Substitutions in an antibody Fv designed against an Aeromonas hydrophila DUF1566 domain-containing protein

Target sequence: TISGSGVNKGMLTGVAAGTVTITASGKANGQVFSSTADVTVEPFLTVSNVGSFSIPDVVRLNWEDADAYCNALATAGGGWRLPSLDELVALYDAYQNPLGWPAYSAYWTSAVFNENSHYIVSLLNGGAFGSFNSNHNHSTCIR

Starting Fv: VH: EVKLVESGGDLVKPGGSLKLSCAASGFSFSSYAMSWVRQTPDKRLEWVATIKKDSSEKYYPDSVKGRFTISRDNAKNTLYLQIDSLKSEDTAIYFCARVRGFLLMDYWGQGTSVTVSS VL: DIVMTQSPATLSVTPGDRVSLSCRASQTDSANYHWYQQKSHESPRLLIKFILLRASGIPSRFSGSGSGSDFTLSINSVEPEDVGVYYCQNSGENTATFGGGTKLEIK

In silico complex, binder last:
């Protein structure tokens, strides 16, 4: 578990879902004030009308391993798969390249490009490319 | 249903200015980048401006850079194109379009006609 | 900037014909190529995205293909409602470039 923080700066690999209470205190006109707020940290990122995306590992995978990884992912009770091309483009549209997720390569989709290749999408600029299944690319999963 | 409606096209003289508007409905306007594309009388299509959803970046081809300004008001679900120093080459039907990913234009408006003539 | 060259400029066909519209790019190595249809007195409509994929609501008679710098829009049985101009489009870094269009007409 994490107390008091966990969502500031960079990627937070291994962050568990939960509620974090943030307390602010101060004085004004000689009077002490205190307030609290509860912040829920989810182990996934939700895009309205599209779905929830898992937080990616820094490890890049070939396509078969990425597909198997998403199908086996147990986060938040499971039910994950590789996103379609449209779903991954929608993730880019929602955030317009400010996610801070790994970007050494683009991200795998389930969409077949041609024999032995699938589409990948850059989360930096939204561009789509074909990538041979043997290449290693980042993975995020959707449910 | 996604709907984009352009307005503000007019007959103007060279050197003049014009501001086009595009009213958006049927989708979360503030969640999408938007573009303007014009169609000249010879039916060619030319991209002329793109703006990111939060207005943080704006892009133009060299042919219009410095004369065209794209802007948006997310509270009013409206996209704008300010066209200054109008030239006869700017005569066209101007379309606004919703952008997906890397300049995929998945929905287009009906267009508004701009004619630049002495 | 990338140059998009479409051919032919005009294609006259009979309903039921199988037709192919060609688009060539001056550069390669991307899947960011799209096709649009513009019928008379209408705005452009997305047909094919990312070289191969039909947009939502597009009839199955339309298909895209291509690799490298050569891309093809195919209509496997032309219908009278398909009359119009077809444009290919490439996306570069923060830019978009359209081909000159192919006019499809019925004999």
């Amino acid at each position: 578990t994490i107390s008091g923080s966990g969502v500031n700066k960079g990627m937070l690999t291994g962050v568990a879902a939960g509620t974090v209470t943030i307390t602010a205190s101060g004085k004004a006109n000689g009077q002490v004030f205190s307030s609290t707020a509860d912040v829920t940290v989810e182990p996934f990122l939700t895009v309205s009308n599209v779905g929830s995306f898992s937080i990616p590992d820094v490890v890049r995978l070939n396509w078969e391993d990425a597909d198997a990884y998403c199908n086996a992912l147990a986060t938040a009770g499971g039910g994950w798969r590789l996103p379609s091309l449209d779903e991954l483009v929608a993730l880019y549209d929602a955030y317009q390249n400010p996610l801070g997720w790994p970007a050494y390569s683009a991200y795998w989709t389930s969409a077949v490009f041609n024999e032995n290749s699938h589409y990948i999408v850059s989360l930096l600029n939204g561009g789509a490319f074909g990538s041979f299944n043997s290449n290693h690319n980042h993975s995020t999963c959707i449910r | 249903e996604v709907k984009l409606v352009e307005s503000g096209g007019d007959l103007v003289k060279p050197g003049g200015s014009l501001k086009l508007s595009c009213a958006a409905s049927g989708f979360s306007f503030s969640s999408y980048a938007m573009s303007w594309v014009r169609q000249t009388p010879d039916k060619r299509l030319e991209w002329v401006a793109t703006i990111k959803k939060d207005s943080s970046e704006k892009y133009y081809p060299d042919s219009v850079k410095g004369r065209f300004t794209i802007s948006r008001d997310n509270a009013k679900n409206t996209l704008y194109l300010q066209i200054d120093s109008l030239k006869s080459e700017d005569t066209a039907i101007y379309f606004c379009a919703r952008v997906r990913g890397f300049l995929l234009m998945d929905y287009w408006g009906q267009g508004t006609s701009v004619t630049v003539s002495s | 900037d990338i140059v998009m060259t479409q051919s032919p400029a005009t294609l006259s066909v009979t309903p039921g014909d199988r037709v192919s519209l060609s688009c060539r790019a001056s550069q390669t190595d991307s899947a960011n190529y799209h096709w649009y249809q513009q019928k008379s007195h209408e705005s452009p409509r997305l047909l094919i995205k990312f070289i191969l994929l039909r947009a939502s609501g597009i009839p199955s008679r339309f298909s895209g293909s291509g690799s490298g710098s050569d891309f093809t829009l195919s209509i496997n049985s032309v219908e009278p409602e398909d009359v119009g101009v077809y444009y290919c489009q490439n996306s570069g870094e923060n830019t978009a470039t359209f081909g000159g269009g192919t006019k499809l007409e019925i004999k």

The site combines a helical stretch from Leu85 to Tyr95, including the acidic Asp86 and Asp93, with strand residues Tyr119 and Gly126 to Phe129. Loops contribute Gln96, Val112, Phe113 and Asn125. All structures here are computed models, and every binding outcome is a prediction drawn from them. Binder residues are marked HC (heavy chain) or LC (light chain), unmarked residues belong to the target, and numbering is sequential along each chain.

At the start, HC Arg100 and HC Gly101 engage the helix at Asp93, while LC Lys49 forms a salt bridge with Asp86. CDR-L1 lies along the strand around Ala128, and CDR-L2 covers Leu85, Phe113 and Tyr119. Each round builds on, and is compared with, the best design so far.

Round 1 introduces HC R100Y in CDR-H3, and the design ranks far worse. The arginine forms a salt bridge with Asp93, hydrogen bonds to the Asp86 backbone and rests against Val89. With tyrosine, the complex cannot be modelled reliably. A neutral, rigid ring is probably a poor replacement for a flexible cation beside these acidic residues.

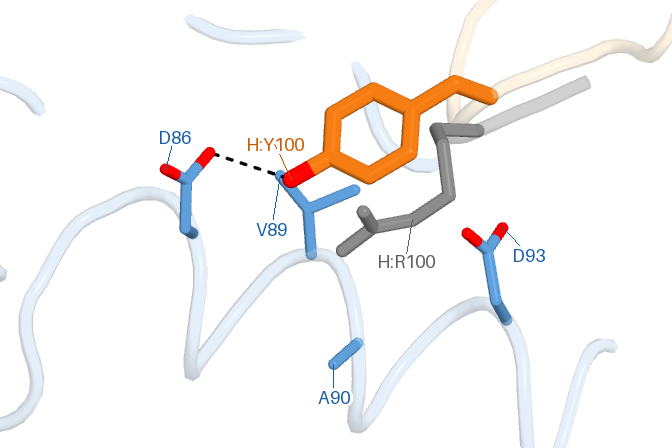
HC R100Y near Asp86, Val89 and Asp93, with the old side chain in gray, the new one in orange and target residues in blue. Here and below, any dashes link polar atoms that lie close in one sampled model; the description keeps to bonds found in a majority of the models.

In round 2, HC S31G in CDR-H1 is combined with LC E93G in CDR-L3, and the modelled interface improves. HC residue 31 only grazes Asp93 before and after, and LC residue 93 has no lasting contact in either form. Elsewhere, HC Phe102 stops packing against Gly126. The contacts do not explain the gain, although removing a negative charge might help near an acidic site. Both glycines are carried forward.

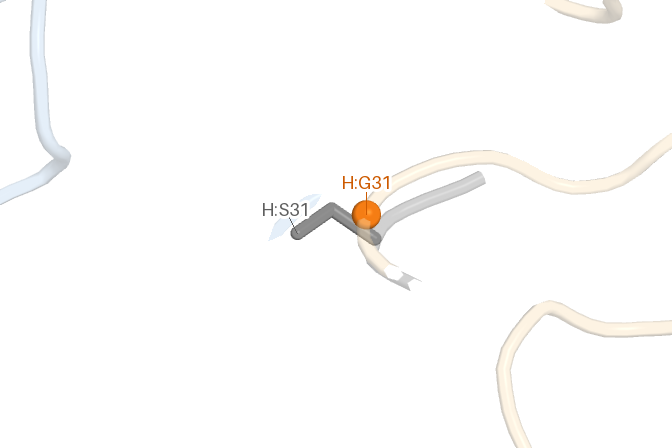
HC S31G, with no target residue close enough to be drawn.

Round 3 tests HC G101V, which is predicted to be very harmful. This CDR-H3 glycine hydrogen bonds to Asp93 through its backbone, whereas the valine variant has no dependable placement on the target. A branched side chain may crowd the helix or distort the loop at this close approach.

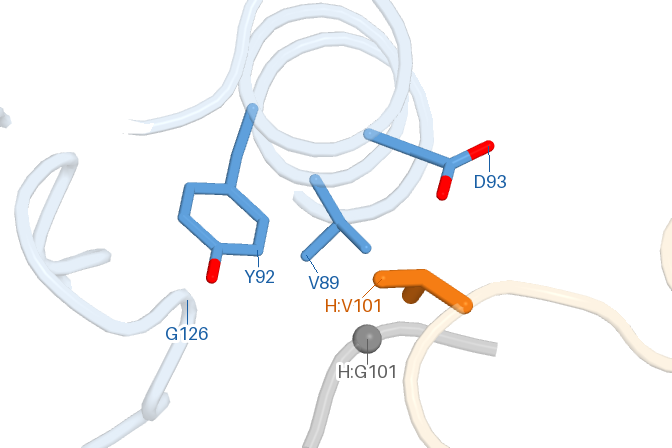
HC G101V near Val89, Tyr92, Asp93 and Gly126.

With LC N32A and LC F50W in round 4, the design ranks far worse. LC Asn32 in CDR-L1 touches Gly127 and hydrogen bonds to the Ala128 backbone. LC Phe50 in CDR-L2 lies against Leu85, Tyr119 and Ala128, and its backbone hydrogen bonds to Tyr119. The variant's position is too uncertain to assign new contacts. Either the loss of a polar side chain or the larger ring could be responsible.

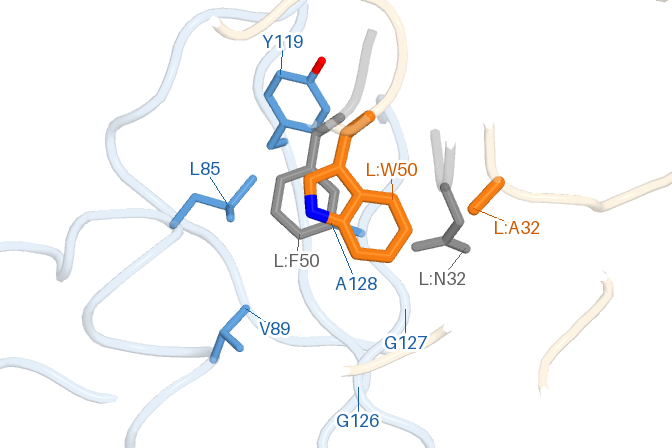
LC N32A and LC F50W near Leu85, Tyr119, Gly127 and Ala128.

Round 5 pairs HC R100Y with LC S30V in CDR-L1, and the modelled interface deteriorates sharply. Beforehand, HC Arg100 engages Asp93 and Val89, and LC Ser30 touches Phe129. Afterwards, no reliable arrangement emerges. Since the tyrosine alone had the same effect in round 1, little can be inferred about the valine.

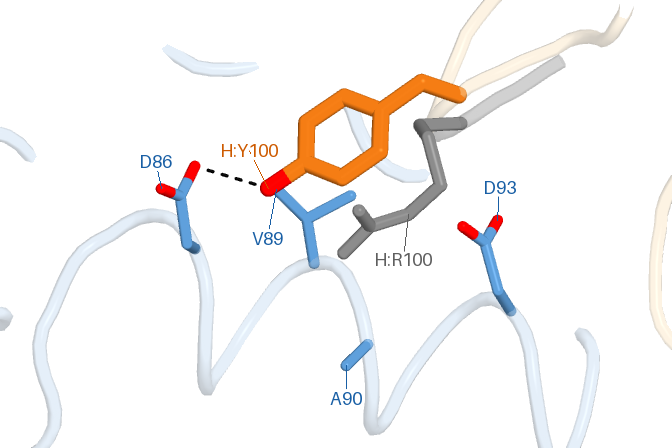
HC R100Y near Asp86, Val89, Ala90 and Asp93.

HC F102R in CDR-H3 and LC F50W, made together in round 6, are predicted to be helpful. HC Arg102 retains the phenylalanine's backbone hydrogen bond with Gly126 and its contact with Gly127, and also lies against Asn125 and Gly126. LC Trp50 preserves the earlier contacts and extends to Val89, plausibly filling more of the hydrophobic surface between helix and strand. Neither can be credited alone, and both are kept. Tryptophan's acceptability here makes LC N32A the likelier cause of the round 4 result.

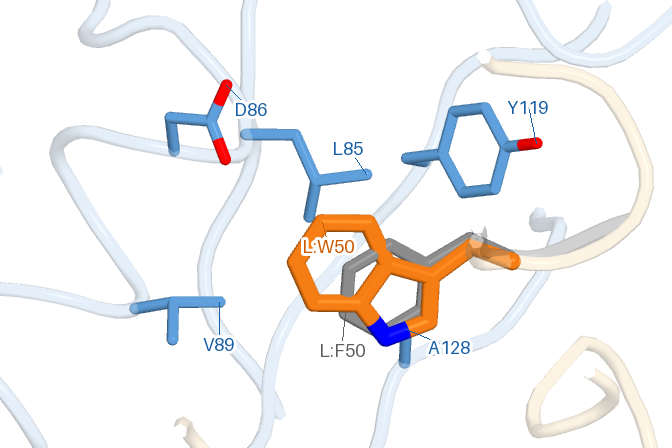
LC F50W among Leu85, Asp86, Val89, Tyr119 and Ala128.

Round 7 combines HC G101W with LC L52F in CDR-L2 and ranks far worse. HC Gly101 hydrogen bonds to Asp93 and LC Leu52 rests on Phe113 and Tyr119, but the variant yields no trustworthy complex. Given the valine result, crowding at HC position 101 is the likely cause, though the phenylalanine may contribute.

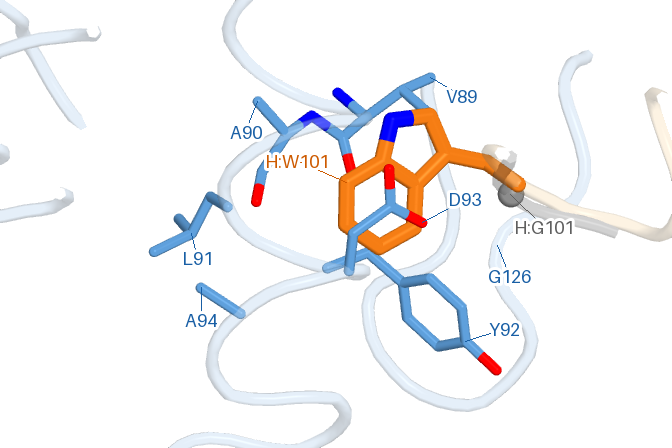
HC G101W laid onto the earlier design's pose, near Val89, Tyr92, Asp93 and Gly126.

The modelled interface improves with LC N32D in round 8, and this substitution is carried forward. Like asparagine, aspartate touches Gly127 and Ala128 and hydrogen bonds to the Ala128 backbone, so the local contacts do not explain the difference. A carboxylate may accept that bond more effectively, which would also fit the poor result of the alanine variant. Elsewhere, HC Arg100 gains a salt bridge with Asp86, and HC Lys53 in CDR-H2 reaches Gln96.

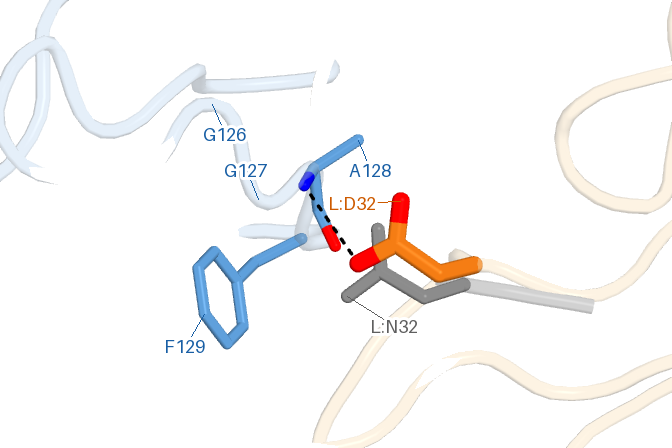
LC N32D beside Gly126, Gly127, Ala128 and Phe129.

In round 9, HC R100S with LC A31L is predicted to be strongly harmful. Serine hydrogen bonds to Asp93 but lacks the charge for salt bridges and no longer reaches Asp86 or Val89. In CDR-L1, LC Ala31 nestles against Tyr119, Ala128 and Phe129 and shares a backbone hydrogen bond with Ala128, whereas leucine holds no consistent contact. Both the helix and strand attachments are disrupted, so either substitution could account for the decline.

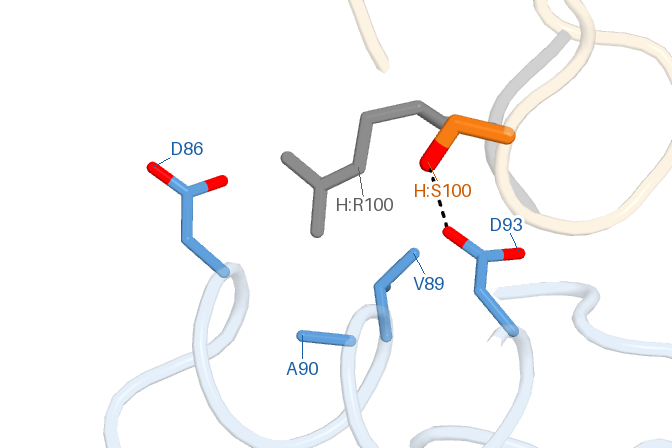
HC R100S near Asp86, Val89, Ala90 and Asp93.

Round 10 makes HC G101A and LC S30A, and the result ranks far worse. LC Ala30 touches Phe129 as serine did. HC Ala101 keeps the backbone hydrogen bond to Asp93 and adds contacts with Val89 and Gly126, but neighboring HC Arg100 loses its hold on Asp86, and LC Ala31 leaves Tyr119. Even a methyl group at HC position 101 may displace the loop, so added contacts need not mean a better fit.

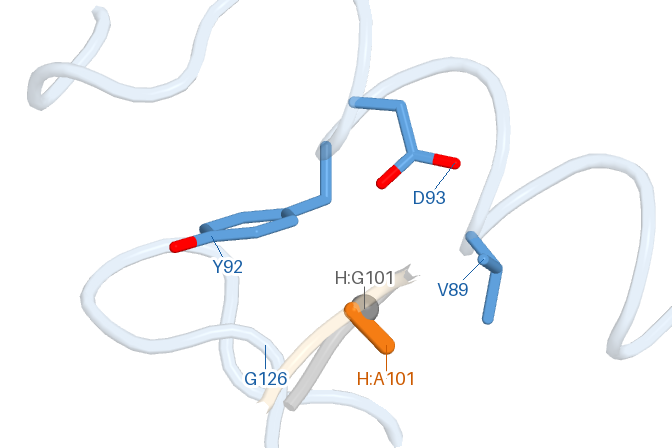
HC G101A near Val89, Tyr92, Asp93 and Gly126.

After HC K52H in CDR-H2 and HC R100W in round 11, the modelled interface deteriorates greatly. Histidine gives up the lysine's hydrogen bond to Tyr92 and only brushes Gln96. Tryptophan hydrogen bonds to Asp86 and covers Val89 and Ala90, but cannot form salt bridges. HC Lys53 and HC Arg102 also lose hydrogen bonds, to Ala94 and Gly126 respectively. Aromatic packing apparently does not compensate for the lost polar interactions, though the substitutions cannot be judged separately.

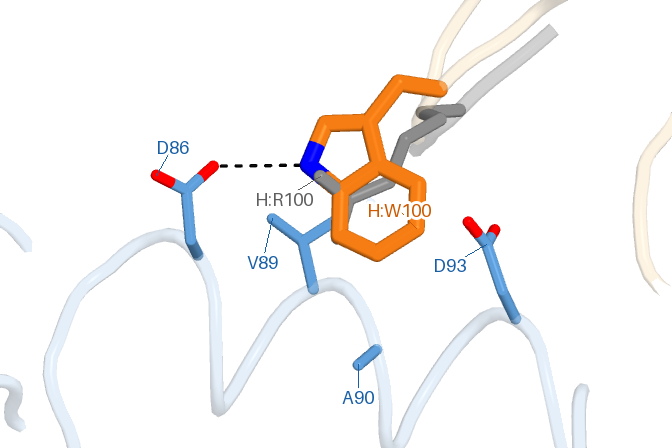
HC R100W near Asp86, Val89, Ala90 and Asp93.

Round 12 tests LC A31M alone, and it ranks worse. Methionine sustains neither the alanine's packing against Tyr119, Ala128 and Phe129 nor its backbone hydrogen bond with Ala128. Leucine behaved similarly, suggesting that a larger side chain prevents CDR-L1 from lying close to the strand.

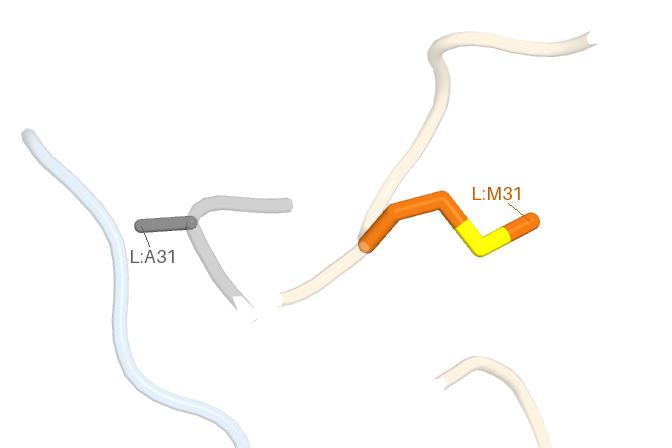
LC A31M with the old binder laid onto the new pose and no target residue near enough to draw.

LC L52V, the substitution in round 13, is predicted to be harmful. Leucine spans Phe113 and Tyr119, while the shorter valine touches only Tyr119. The reach needed to cover Phe113 appears to matter at this hydrophobic position.

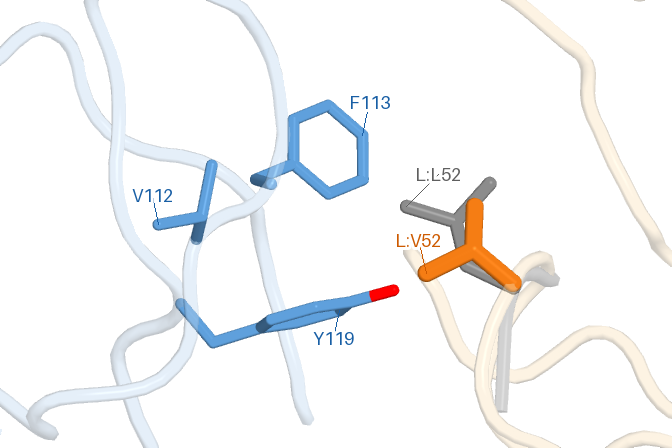
LC L52V near Val112, Phe113 and Tyr119.

Round 14 places LC L53Y in CDR-L2, and the design ranks about the same. Tyrosine keeps the leucine's contact with Leu85, adds Ala111 and Tyr119, and hydrogen bonds to the Val112 backbone. These additions bring no clear predicted benefit, for reasons the contacts do not reveal, and leucine stays.

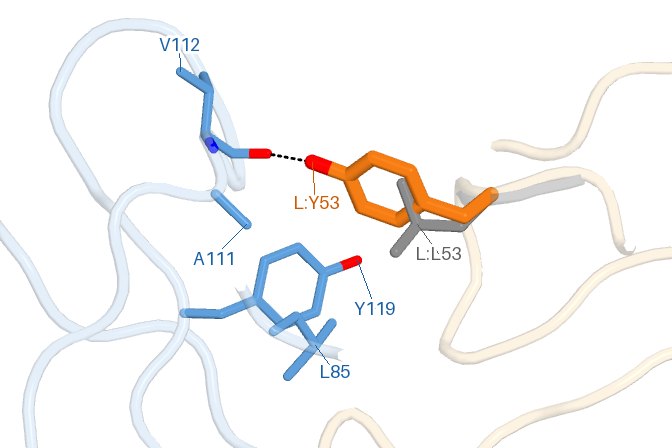
LC L53Y near Leu85, Ala111, Val112 and Tyr119.

In round 15, HC R100G and LC S30N together rank far worse. Asparagine still touches Phe129, but glycine retains none of the arginine's interactions with Asp86, Val89 and Asp93. LC Ala31 also slips from Phe129, and LC Ile51 from Phe113. Losing the arginine is the probable cause, in line with its other replacements.

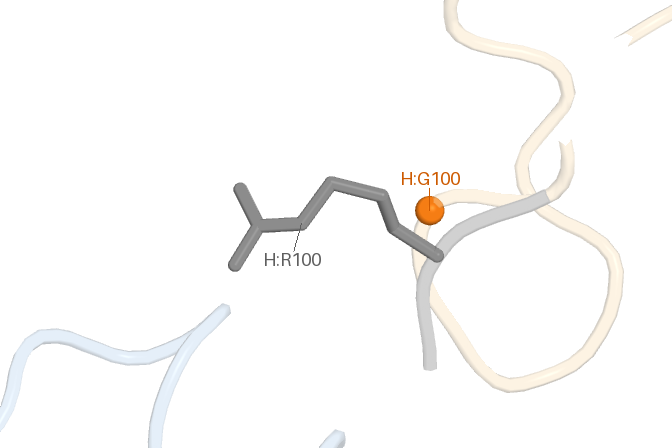
HC R100G with the old binder laid onto the new pose and no target residue within drawing range.

Round 16 combines HC R102S with the reversion LC W50F, and the modelled interface deteriorates. Serine touches Gly126 but loses the backbone hydrogen bond there and the contact with Gly127. Phenylalanine no longer reaches Val89, and HC Arg100 disengages from Asp86. This supports the pair adopted in round 6 without showing which member matters more.

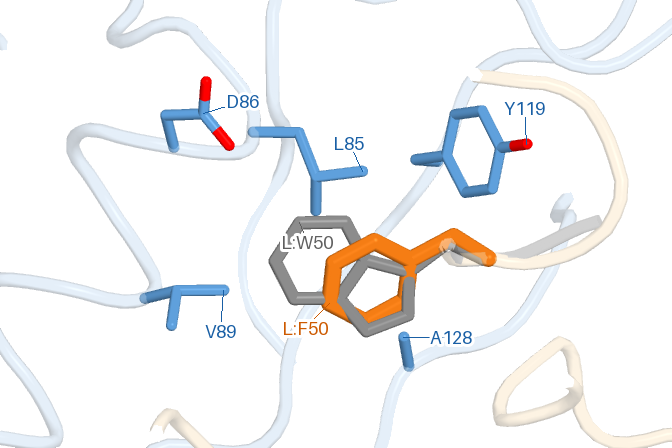
LC W50F among Leu85, Asp86, Val89, Tyr119 and Ala128.

LC S30G in round 17 is predicted to be harmless but offers no gain, so serine remains. Serine rests against Phe129, whereas glycine merely skims Ala128 and Phe129. This side chain seems to contribute little, which points toward the accompanying HC substitutions as the main problem in rounds 5, 10 and 15.

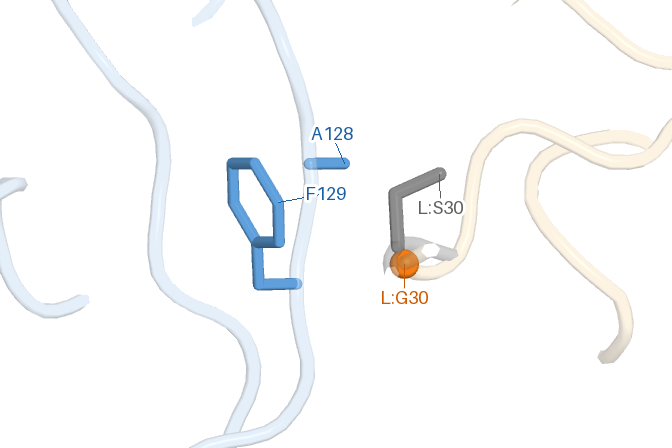
LC S30G beside Ala128 and Phe129.

The best design overall is that of round 8, carrying HC S31G, HC F102R, LC N32D, LC F50W and LC E93G. It ranks far better than the start, and its interface is predicted with confidence.

Final Fv: VH: EVKLVESGGDLVKPGGSLKLSCAASGFSFSGYAMSWVRQTPDKRLEWVATIKKDSSEKYYPDSVKGRFTISRDNAKNTLYLQIDSLKSEDTAIYFCARVRGRLLMDYWGQGTSVTVSS VL: DIVMTQSPATLSVTPGDRVSLSCRASQTDSADYHWYQQKSHESPRLLIKWILLRASGIPSRFSGSGSGSDFTLSINSVEPEDVGVYYCQNSGGNTATFGGGTKLEIK

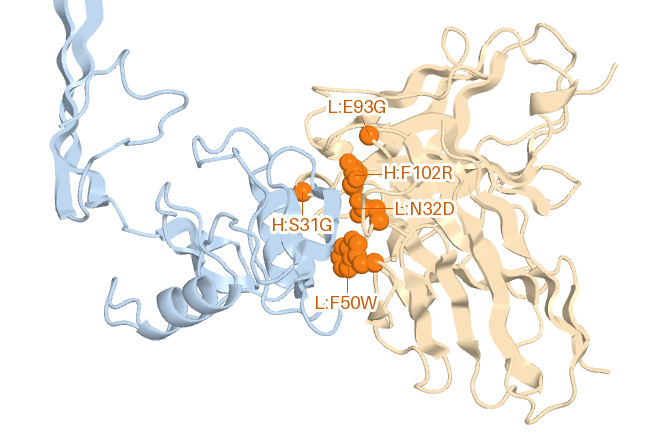
The final complex, with the target in pale blue, the binder in pale orange and side chains that differ from the start as orange spheres.

On the helix, the predictions favor a long cationic side chain at HC Arg100, bridging Asp86 and Asp93, followed by glycine at HC position 101. LC Lys49, HC Lys52 and HC Lys53 supply further polar contacts. Along the strand, they favor a small LC Ala31 and a hydrogen-bond acceptor at LC Asp32, both engaging the Ala128 backbone. LC Trp50 against Leu85, Val89 and Tyr119 and HC Arg102 beside Gly126 are favored as a pair, and LC Leu52 provides the hydrophobic reach to Phe113. LC positions 30 and 53 appear more permissive. The changes to avoid, according to these models, are removing the charge at HC position 100, adding any side chain at HC position 101, enlarging LC Ala31 and shortening LC Leu52.